Mutating a minibinder against a Caligidae glutathione S-transferase

The target was glutathione S-transferase 1 from Caligidae: MFRLYGIDYSAPFRAVAMTAELSKATYDFVQVDPFKGETQKREFLALNSQHNVPVMQHGDFILNESRAISGYIASQFDKSGKLYPKDPKVNSRINQRLHFDNGVFYKSLFNIVIKRFFGDKMEASKEKIKLMEKALGWANDMLIETGFVANTEYITIADISFLATYSTIKACDIISLHNYKDLNDWAQRCSLLIPNYDQINQKGASKFGELYKEKGF

The starting minibinder: MNLSKEEALEILKKHGFNLSYKDLEKILSPEYKDKLVEKVKKVDPEKAKELDEYVRLVRFVQAETGGSEENQEEVDELISIILKLLKKLEENQ

In silico complex, binder last:
């Protein structure tokens, strides 16, 4: 059993929660809401001086960065060994996809979100929309060979990370996604593989979408 | 307004705030933010509301990035807004 700190409207947190579900790992959830300043409290800083969420605590092992946490959870608890395999070529591809999500795919969403929240009436610029469309196109290309983003015949933590990002883009309604048939089919297939998907991911994605459309909280 | 950063930090210090880039987390704390918002209300209630929103959003950026350059840019803008308002408060006394 481990403890997981975060909040369900956060895509990085939801990716960790979905990984735990598929790994059949149990955890104690502690809600931490950055908008309320809860990441600024002394008790949280003792866990993570960077103020970011999610944070995992497993005994005396404390780890931030959702994509690293997902790797740990899958390695520790997934008995199938498929969510994060040890084979160097498979493992490295998954790691490459996690870096792509962090630096390109999720980043394209985040850059639009921060301008919406901090601007008086900022709609996403055509440049930021084009960057998101490129990221979507690259994510779609990654699906073509096997139907999963890391070239495996099965779901991995890379798919889970992408799914949290993609479902959040959909919930924010930034651009129409109806023409991304491969991504939509993949998202549907992955959602059917994750028990309690609506409660773990869709509910929080929808809440974040509402925050985005109303310009934050 | 074209306040130097040094002038801005001096005004903050006069009003009981010891802010620097290294102490940025203090302005994001609930206690520090509430004290600052109350001072700004005395000068400009609408700007006090804007300040409160900016702090909440900067917390969000920090929670997503862990202190990236994007977070620093938004923090600098927040500091600029605060300093302009506190300078008006000092001039009205």
């Amino acid at each position: 059993m481990f403890r997981l700190y975060g909040i369900d409207y956060s895509a990085p947190f939801r990716a960790v929660a979905m990984t735990a579900e598929l790994s059949k790992a149990t955890y104690d959830f502690v809600q931490v809401d950055p908008f309320k300043g809860e990441t600024q409290k002394r008790e949280f800083l003792a866990l993570n001086s960077q103020h970011n969420v999610p944070v995992m605590q497993h005994g005396d092992f404390i780890l931030n960065e959702s994509r690293a946490i997902s790797g740990y959870i899958a390695s520790q608890f997934d008995k199938s060994g498929k969510l994060y395999p040890k084979d160097p070529k498979v493992n490295s591809r998954i790691n490459q996809r996690l870096h792509f999500d962090n630096g390109v795919f999720y980043k394209s969403l985040f850059n639009i979100v921060i301008k919406r929240f901090f601007g008086d009436k900022m709609e996403a610029s055509k440049e930021k929309i084009k960057l998101m469309e490129k990221a979507l196109g690259w994510a779609n290309d990654m699906l073509i060979e096997t139907g999963f983003v890391a070239n495996t015949e099965y779901i991995t933590i890379a798919d889970i990370s992408f799914l949290a990002t993609y479902s959040t883009i959909k919930a924010c309604d930034i651009i129409s996604l109806h023409n991304y048939k491969d991504l939509n089919d993949w998202a549907q297939r992955c959602s059917l593989l994750i028990p309690n998907y609506d409660q773990i991911n869709q509910k929080g994605a929808s809440k974040f979408g509402e925050l985005y459309k109303e310009k934050g909280f | 307004m074209n306040l130097s950063k040094e002038e801005a930090l001096e005004i903050l210090k006069k009003h009981g705030f010891n802010l620097s880039y290294k102490d940025l987390e203090k302005i994001l704390s609930p206690e520090y933010k509430d004290k600052l918002v109350e001072k700004v209300k005395k000068v400009d209630p609408e700007k006090a509301k804007e300040l409160d929103e900016y702090v909440r959003l900067v917390r969000f950026v920090q929670a997503e990035t862990g202190g990236s350059e994007e977070n620093q840019e938004e923090v600098d803008e927040l500091i600029s807004i605060i300093l302009k308002l506190l300078k008006k408060l000092e001039e009205n006394q």

Every structure and outcome here reflects a model's prediction of the interface, with nothing measured at the bench.

1. R59V left predicted binding essentially unchanged. On the binder's fourth helix, R59 had touched target P34 and G37 and hydrogen-bonded to the F35 backbone. Valine lay against P34 and Q40, while binder R56 took over the hydrogen bond, perhaps compensating. The starting design remained the parent.

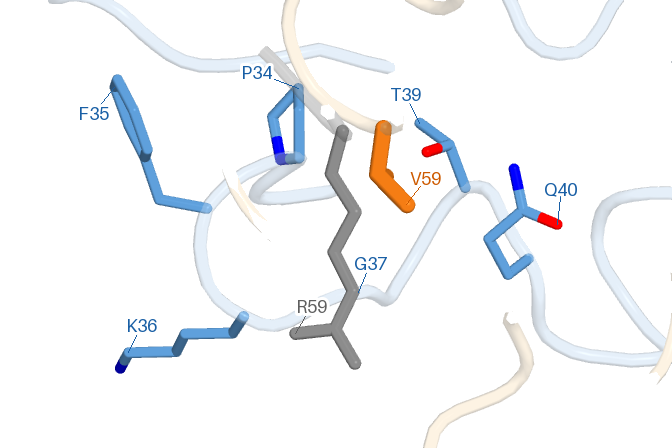
R59V near target P34, F35, G37 and Q40, with the old side chain gray, the new one orange and target residues blue. Throughout, dashed lines are the polar contacts of just the one model drawn; the discussion ignores those that don't recur across predictions.

2. E74Y came out far ahead in the prediction and became the parent. Both side chains, on the fifth helix, rested against target F118, but an aromatic ring probably suited that greasy surface much better than a carboxylate. Binder F60 also picked up target Y9.

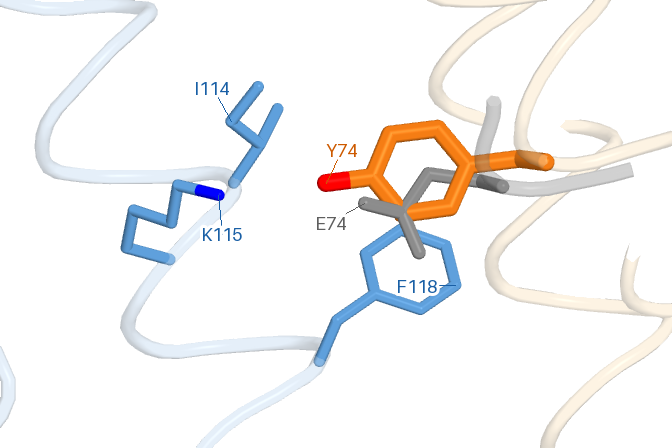
E74Y beside target I114, K115 and F118.

3. L57Q, V58Q and R59Q together were expected to hurt badly and were dropped. The mutant could not be placed reliably on the target. L57 had covered target F117, F118 and F217, and V58 had leaned on F118, so polar amides plausibly spoiled a hydrophobic face, though no mutation was isolated.

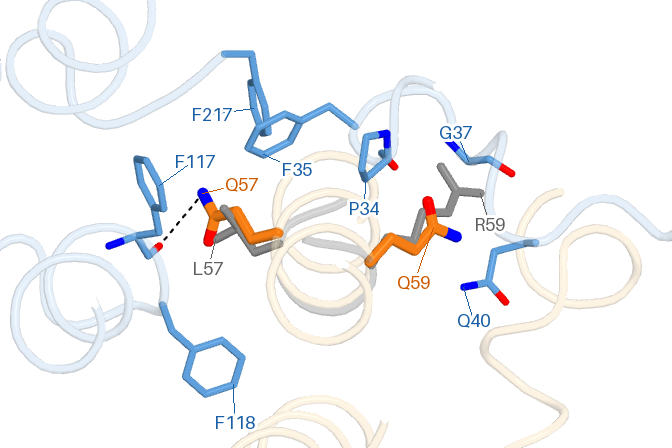
R59Q and L57Q with target F35, F117, F118 and F217.

4. Y32N with R59W made a better predicted binder, and both were kept. Binder position 32 had no stable contact before or after. The tryptophan spread across target F35, K36, G37 and Q40, while binder R56 supplied the hydrogen bond to the F35 backbone. The broad indole was the likelier contributor, although Y32N could have acted indirectly.

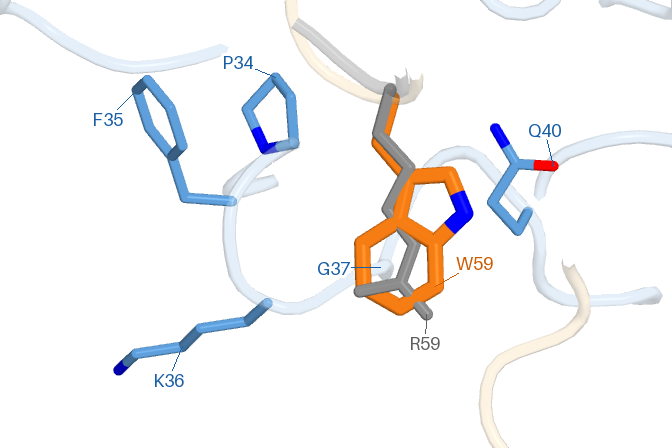
R59W against target F35, K36, G37 and Q40.

5. Y21E and L89I made no real difference in silico, and the parent stood. Neither binder position, one in a loop and the other in the fifth helix, engaged the target in either form.

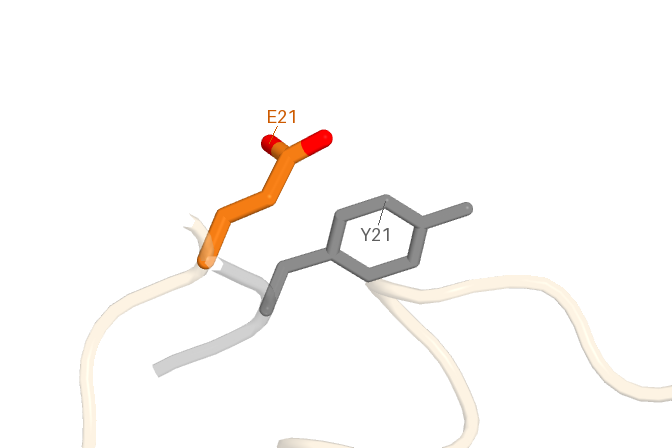
Y21E, with no target residue near enough to draw.

6. R56Y, F60I and E64D were predicted to diminish binding sharply and were discarded. Binder F60 had sat among target Y9, F35, F110, V113, F117 and F208; isoleucine reached only F35. Y56 lost the backbone hydrogen bond, whereas D64 still bonded to target Y106. Underfilling the aromatic pocket seemed the most likely cause.

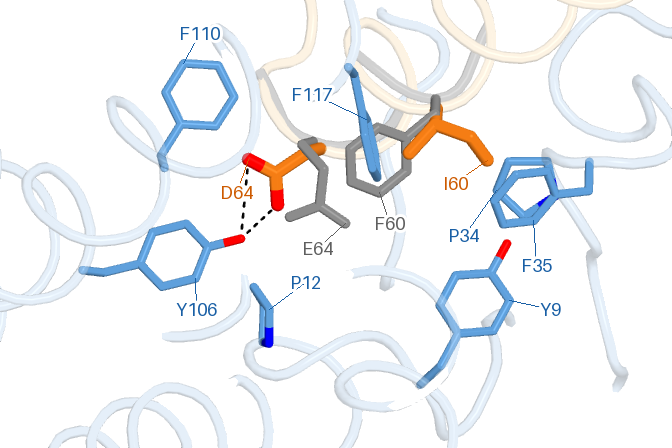
F60I and E64D among target Y9, F35, Y106, F110 and F117.

7. The mutant carrying Y54W, R56Y and E70Q underperformed in silico and was set aside. W54 touched target F118 just as the tyrosine had. Y56 gave up the hydrogen bond to target F35, and Q70 exchanged a salt bridge with target K107 for contact with I114. Either polar loss could have mattered.

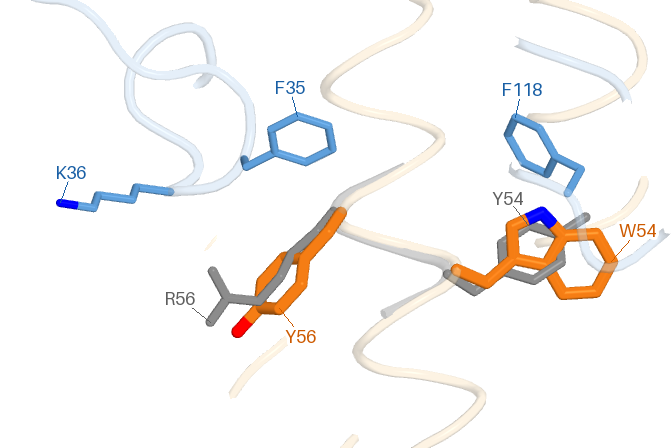
R56Y and Y54W near target F35, K36 and F118.

8. V58W with G66H came out behind in the prediction, so neither was retained. Despite its size, W58 only grazed target F118, and binder Y54 lost that contact. In the binder's loop, H66 hydrogen-bonded to target E65 and N102, replacing glycine's backbone bond to Q50. The new bonds apparently did not offset what was disturbed.

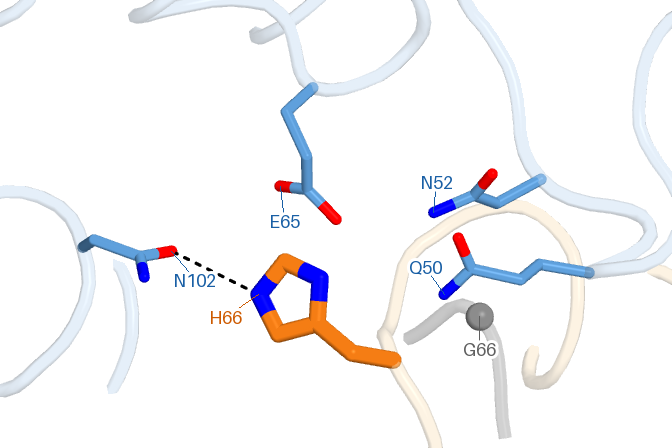
G66H with target Q50, E65 and N102.

9. E6K was neutral in the prediction and was not adopted. This charge reversal lay on the binder's first helix and made no lasting target contact. Binder V61 slipped off target I114, at no evident cost.

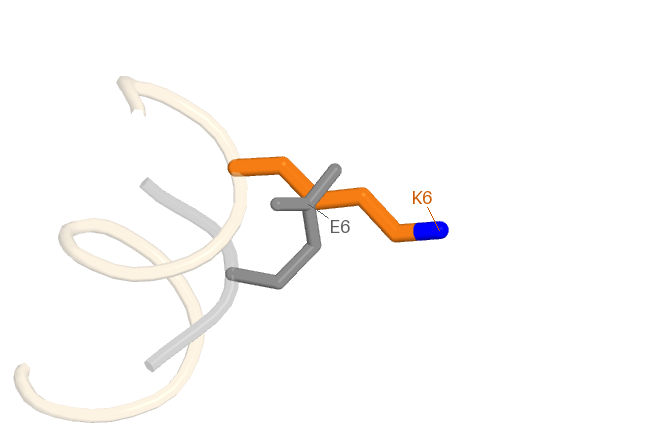
E6K, with no target residue within drawing range.

10. With V61L and Q62W, predicted binding stayed about level, and the parent was unchanged. Leucine met the same target residues as valine: F110, I114 and F118. W62 lay on target Q40 and H51 without glutamine's hydrogen bond to Q40, so added surface may have balanced the lost bond.

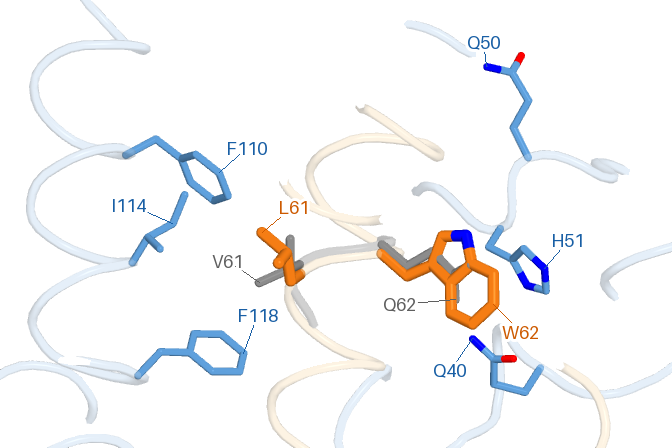
V61L and Q62W near target Q40, H51, F110, I114 and F118.

11. N71G, E77W and L89I outperformed the parent in silico, and all were carried forward. Of these fifth-helix positions, only 77 gained a contact, its tryptophan joining the residues around target F118. Further burial of that ring was a reasonable explanation, particularly as L89I had appeared in the neutral fifth mutant, but N71G could not be excluded.

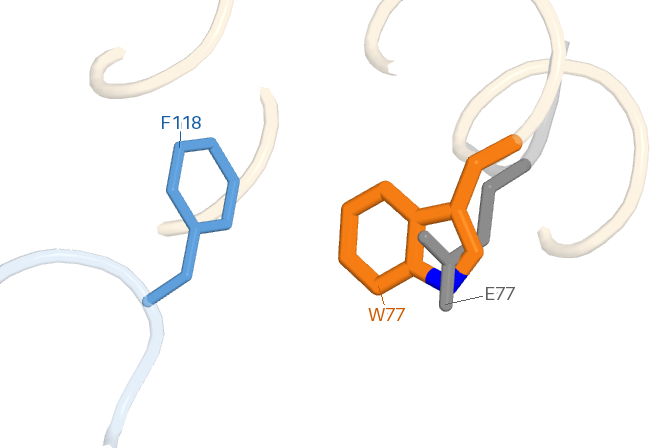
E77W beside target F118.

12. A63K gave a much poorer predicted binder and was rejected. Binder A63 had nestled against target P34, its backbone hydrogen-bonded to that of target V53. Lysine still touched both and bonded to target S10, but the backbone pairing disappeared. The long chain presumably did not fit where the main chains approached so closely.

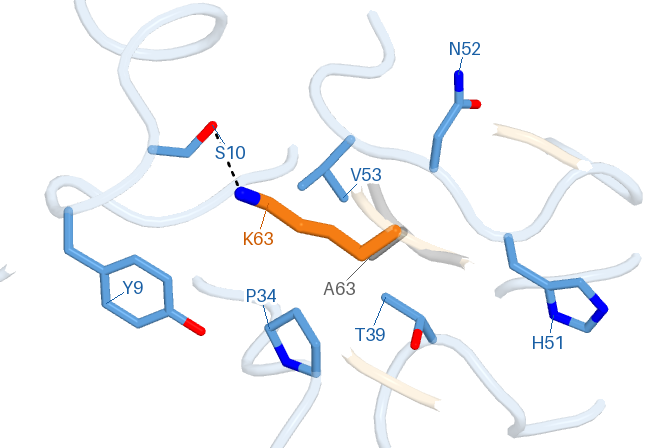
A63K among target S10, P34 and V53.

13. Y74E, a reversion, fell far behind in the prediction, and the tyrosine stayed. Y74 had covered target I114 and F118; glutamate instead formed a salt bridge with K115. Binder V61 also lost target F118, and L57 lost F217. As the second mutant had suggested, hydrophobic cover seemed worth much more here than a charge.

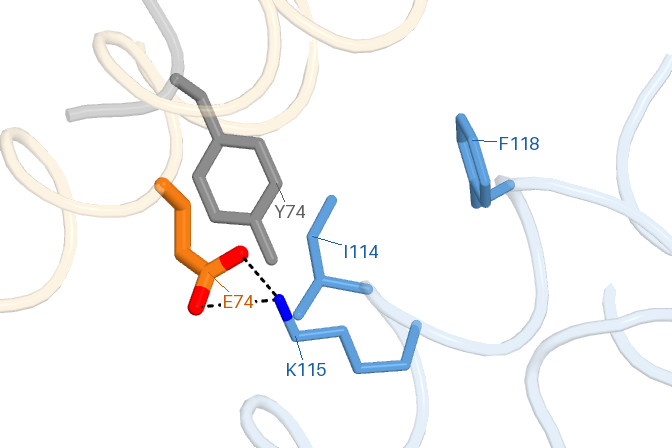
Y74E with target I114, K115 and F118.

14. R56M, F60L and A63L were expected to hurt severely and went no further. No dependable binding arrangement emerged, so new contacts could not be read. A smaller residue in the pocket lined by target F117 and F208, and a larger one against P34, echoed earlier losses, but their effects could not be separated.

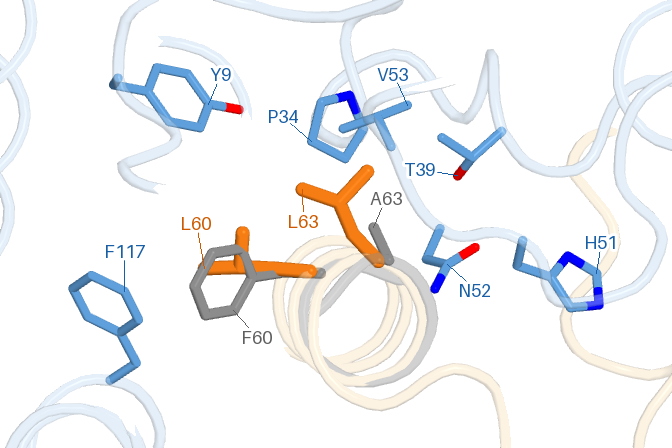
A63L and F60L near target P34, V53 and F117.

15. Y54F, R56Y and A63S yielded a poorer predicted binder, leaving the parent in place. F54 stayed on target F118, and the small serine preserved the backbone pairing with target V53. Y56 again lacked the hydrogen bond to F35, and binder L57 lost target F217. Every mutant with Y56 so far had fared worse, though always alongside other mutations.

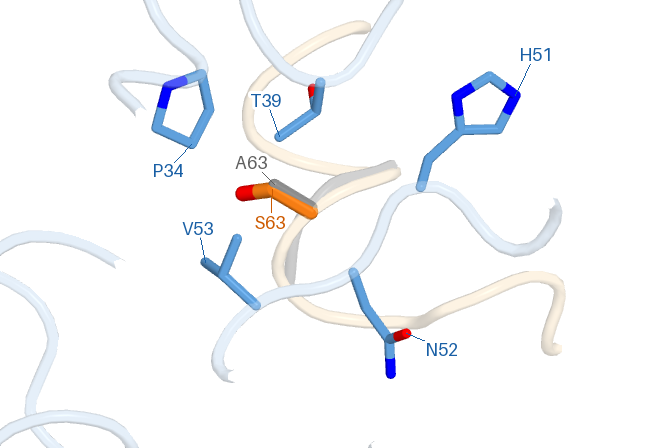
A63S next to target P34 and V53.

16. R56I with F60W was predicted to boost binding, and this mutant became the parent. W60 kept target F35, V113, F117 and F208 and added F110 and I114, probably filling the pocket more completely. I56 traded the backbone hydrogen bond for hydrophobic contact with both F35 and F217. That bond was thus dispensable in this combination, although neither mutation was tested alone.

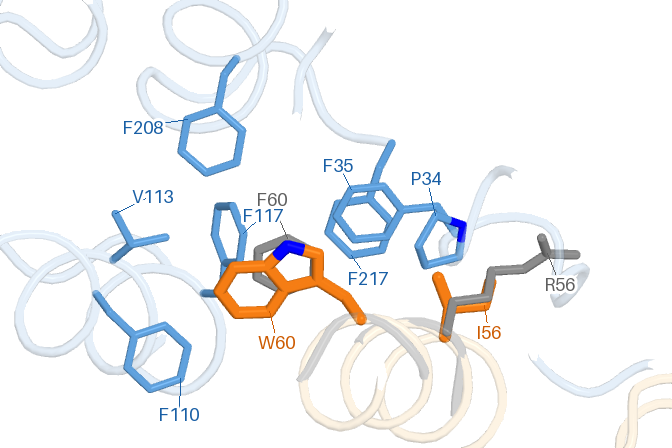
F60W and R56I among target F35, F110, V113, F117, F208 and F217.

17. W59F underperformed by a wide margin in silico, so the tryptophan was retained. Phenylalanine still touched target G37 and Q40 but no longer reached K36. The indole's extra reach may have mattered, yet so small a change in contacts did not fully explain so large a drop.

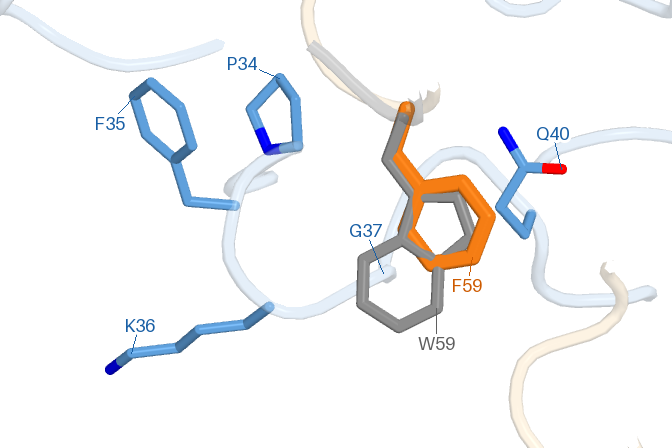
W59F against target K36, G37 and Q40.

18. I56Y, V58W and W59L were predicted to diminish binding greatly and were not kept. The model found no trustworthy placement for this mutant. Y56 and W58 had each featured in poorer mutants, and leucine removed the indole from target K36, G37 and Q40, so any of them might have contributed.

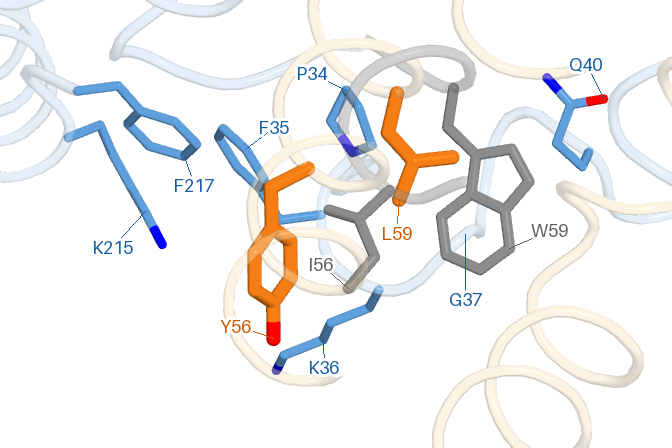
W59L and I56Y near target F35, K36, G37, Q40 and F217.

The sixteenth mutant was the best overall, far ahead of the start in the prediction and with a confidently modelled interface. It carried Y32N, R56I, R59W, F60W, N71G, E74Y, E77W and L89I.

Its sequence: MNLSKEEALEILKKHGFNLSYKDLEKILSPENKDKLVEKVKKVDPEKAKELDEYVILVWWVQAETGGSEEGQEYVDWLISIILKLLKKIEENQ

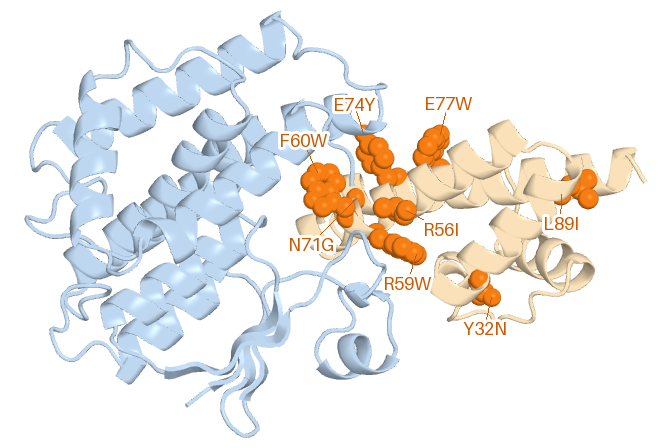
The final complex, with the target pale blue, the binder pale orange and side chains that differ from the start as orange spheres.

The predictions favored large aromatic side chains on this target's hydrophobic surface. Binder position 60 did best as tryptophan, paired with I56, in the pocket formed by target F35, F110, V113, I114, F117 and F208. Target F118 was best surrounded by nonpolar surface, from binder Y54, L57, V58, V61, W77 and especially Y74. Position 59 favored tryptophan across target K36, G37 and Q40.

Position 63 appeared to need a small residue, preferably alanine, to pair its backbone with target V53. The best design also kept polar links from binder Q62, E64, G66 and E70 to target Q40, Y106, Q50 and K107, respectively, though none was tested alone.

The predictions argued most directly against glutamate at 74, lysine at 63 and phenylalanine in place of W59. On evidence from combined mutations only, they also disfavored aliphatic residues at 60, tyrosine at 56, tryptophan at 58 and glutamines across 57 to 59.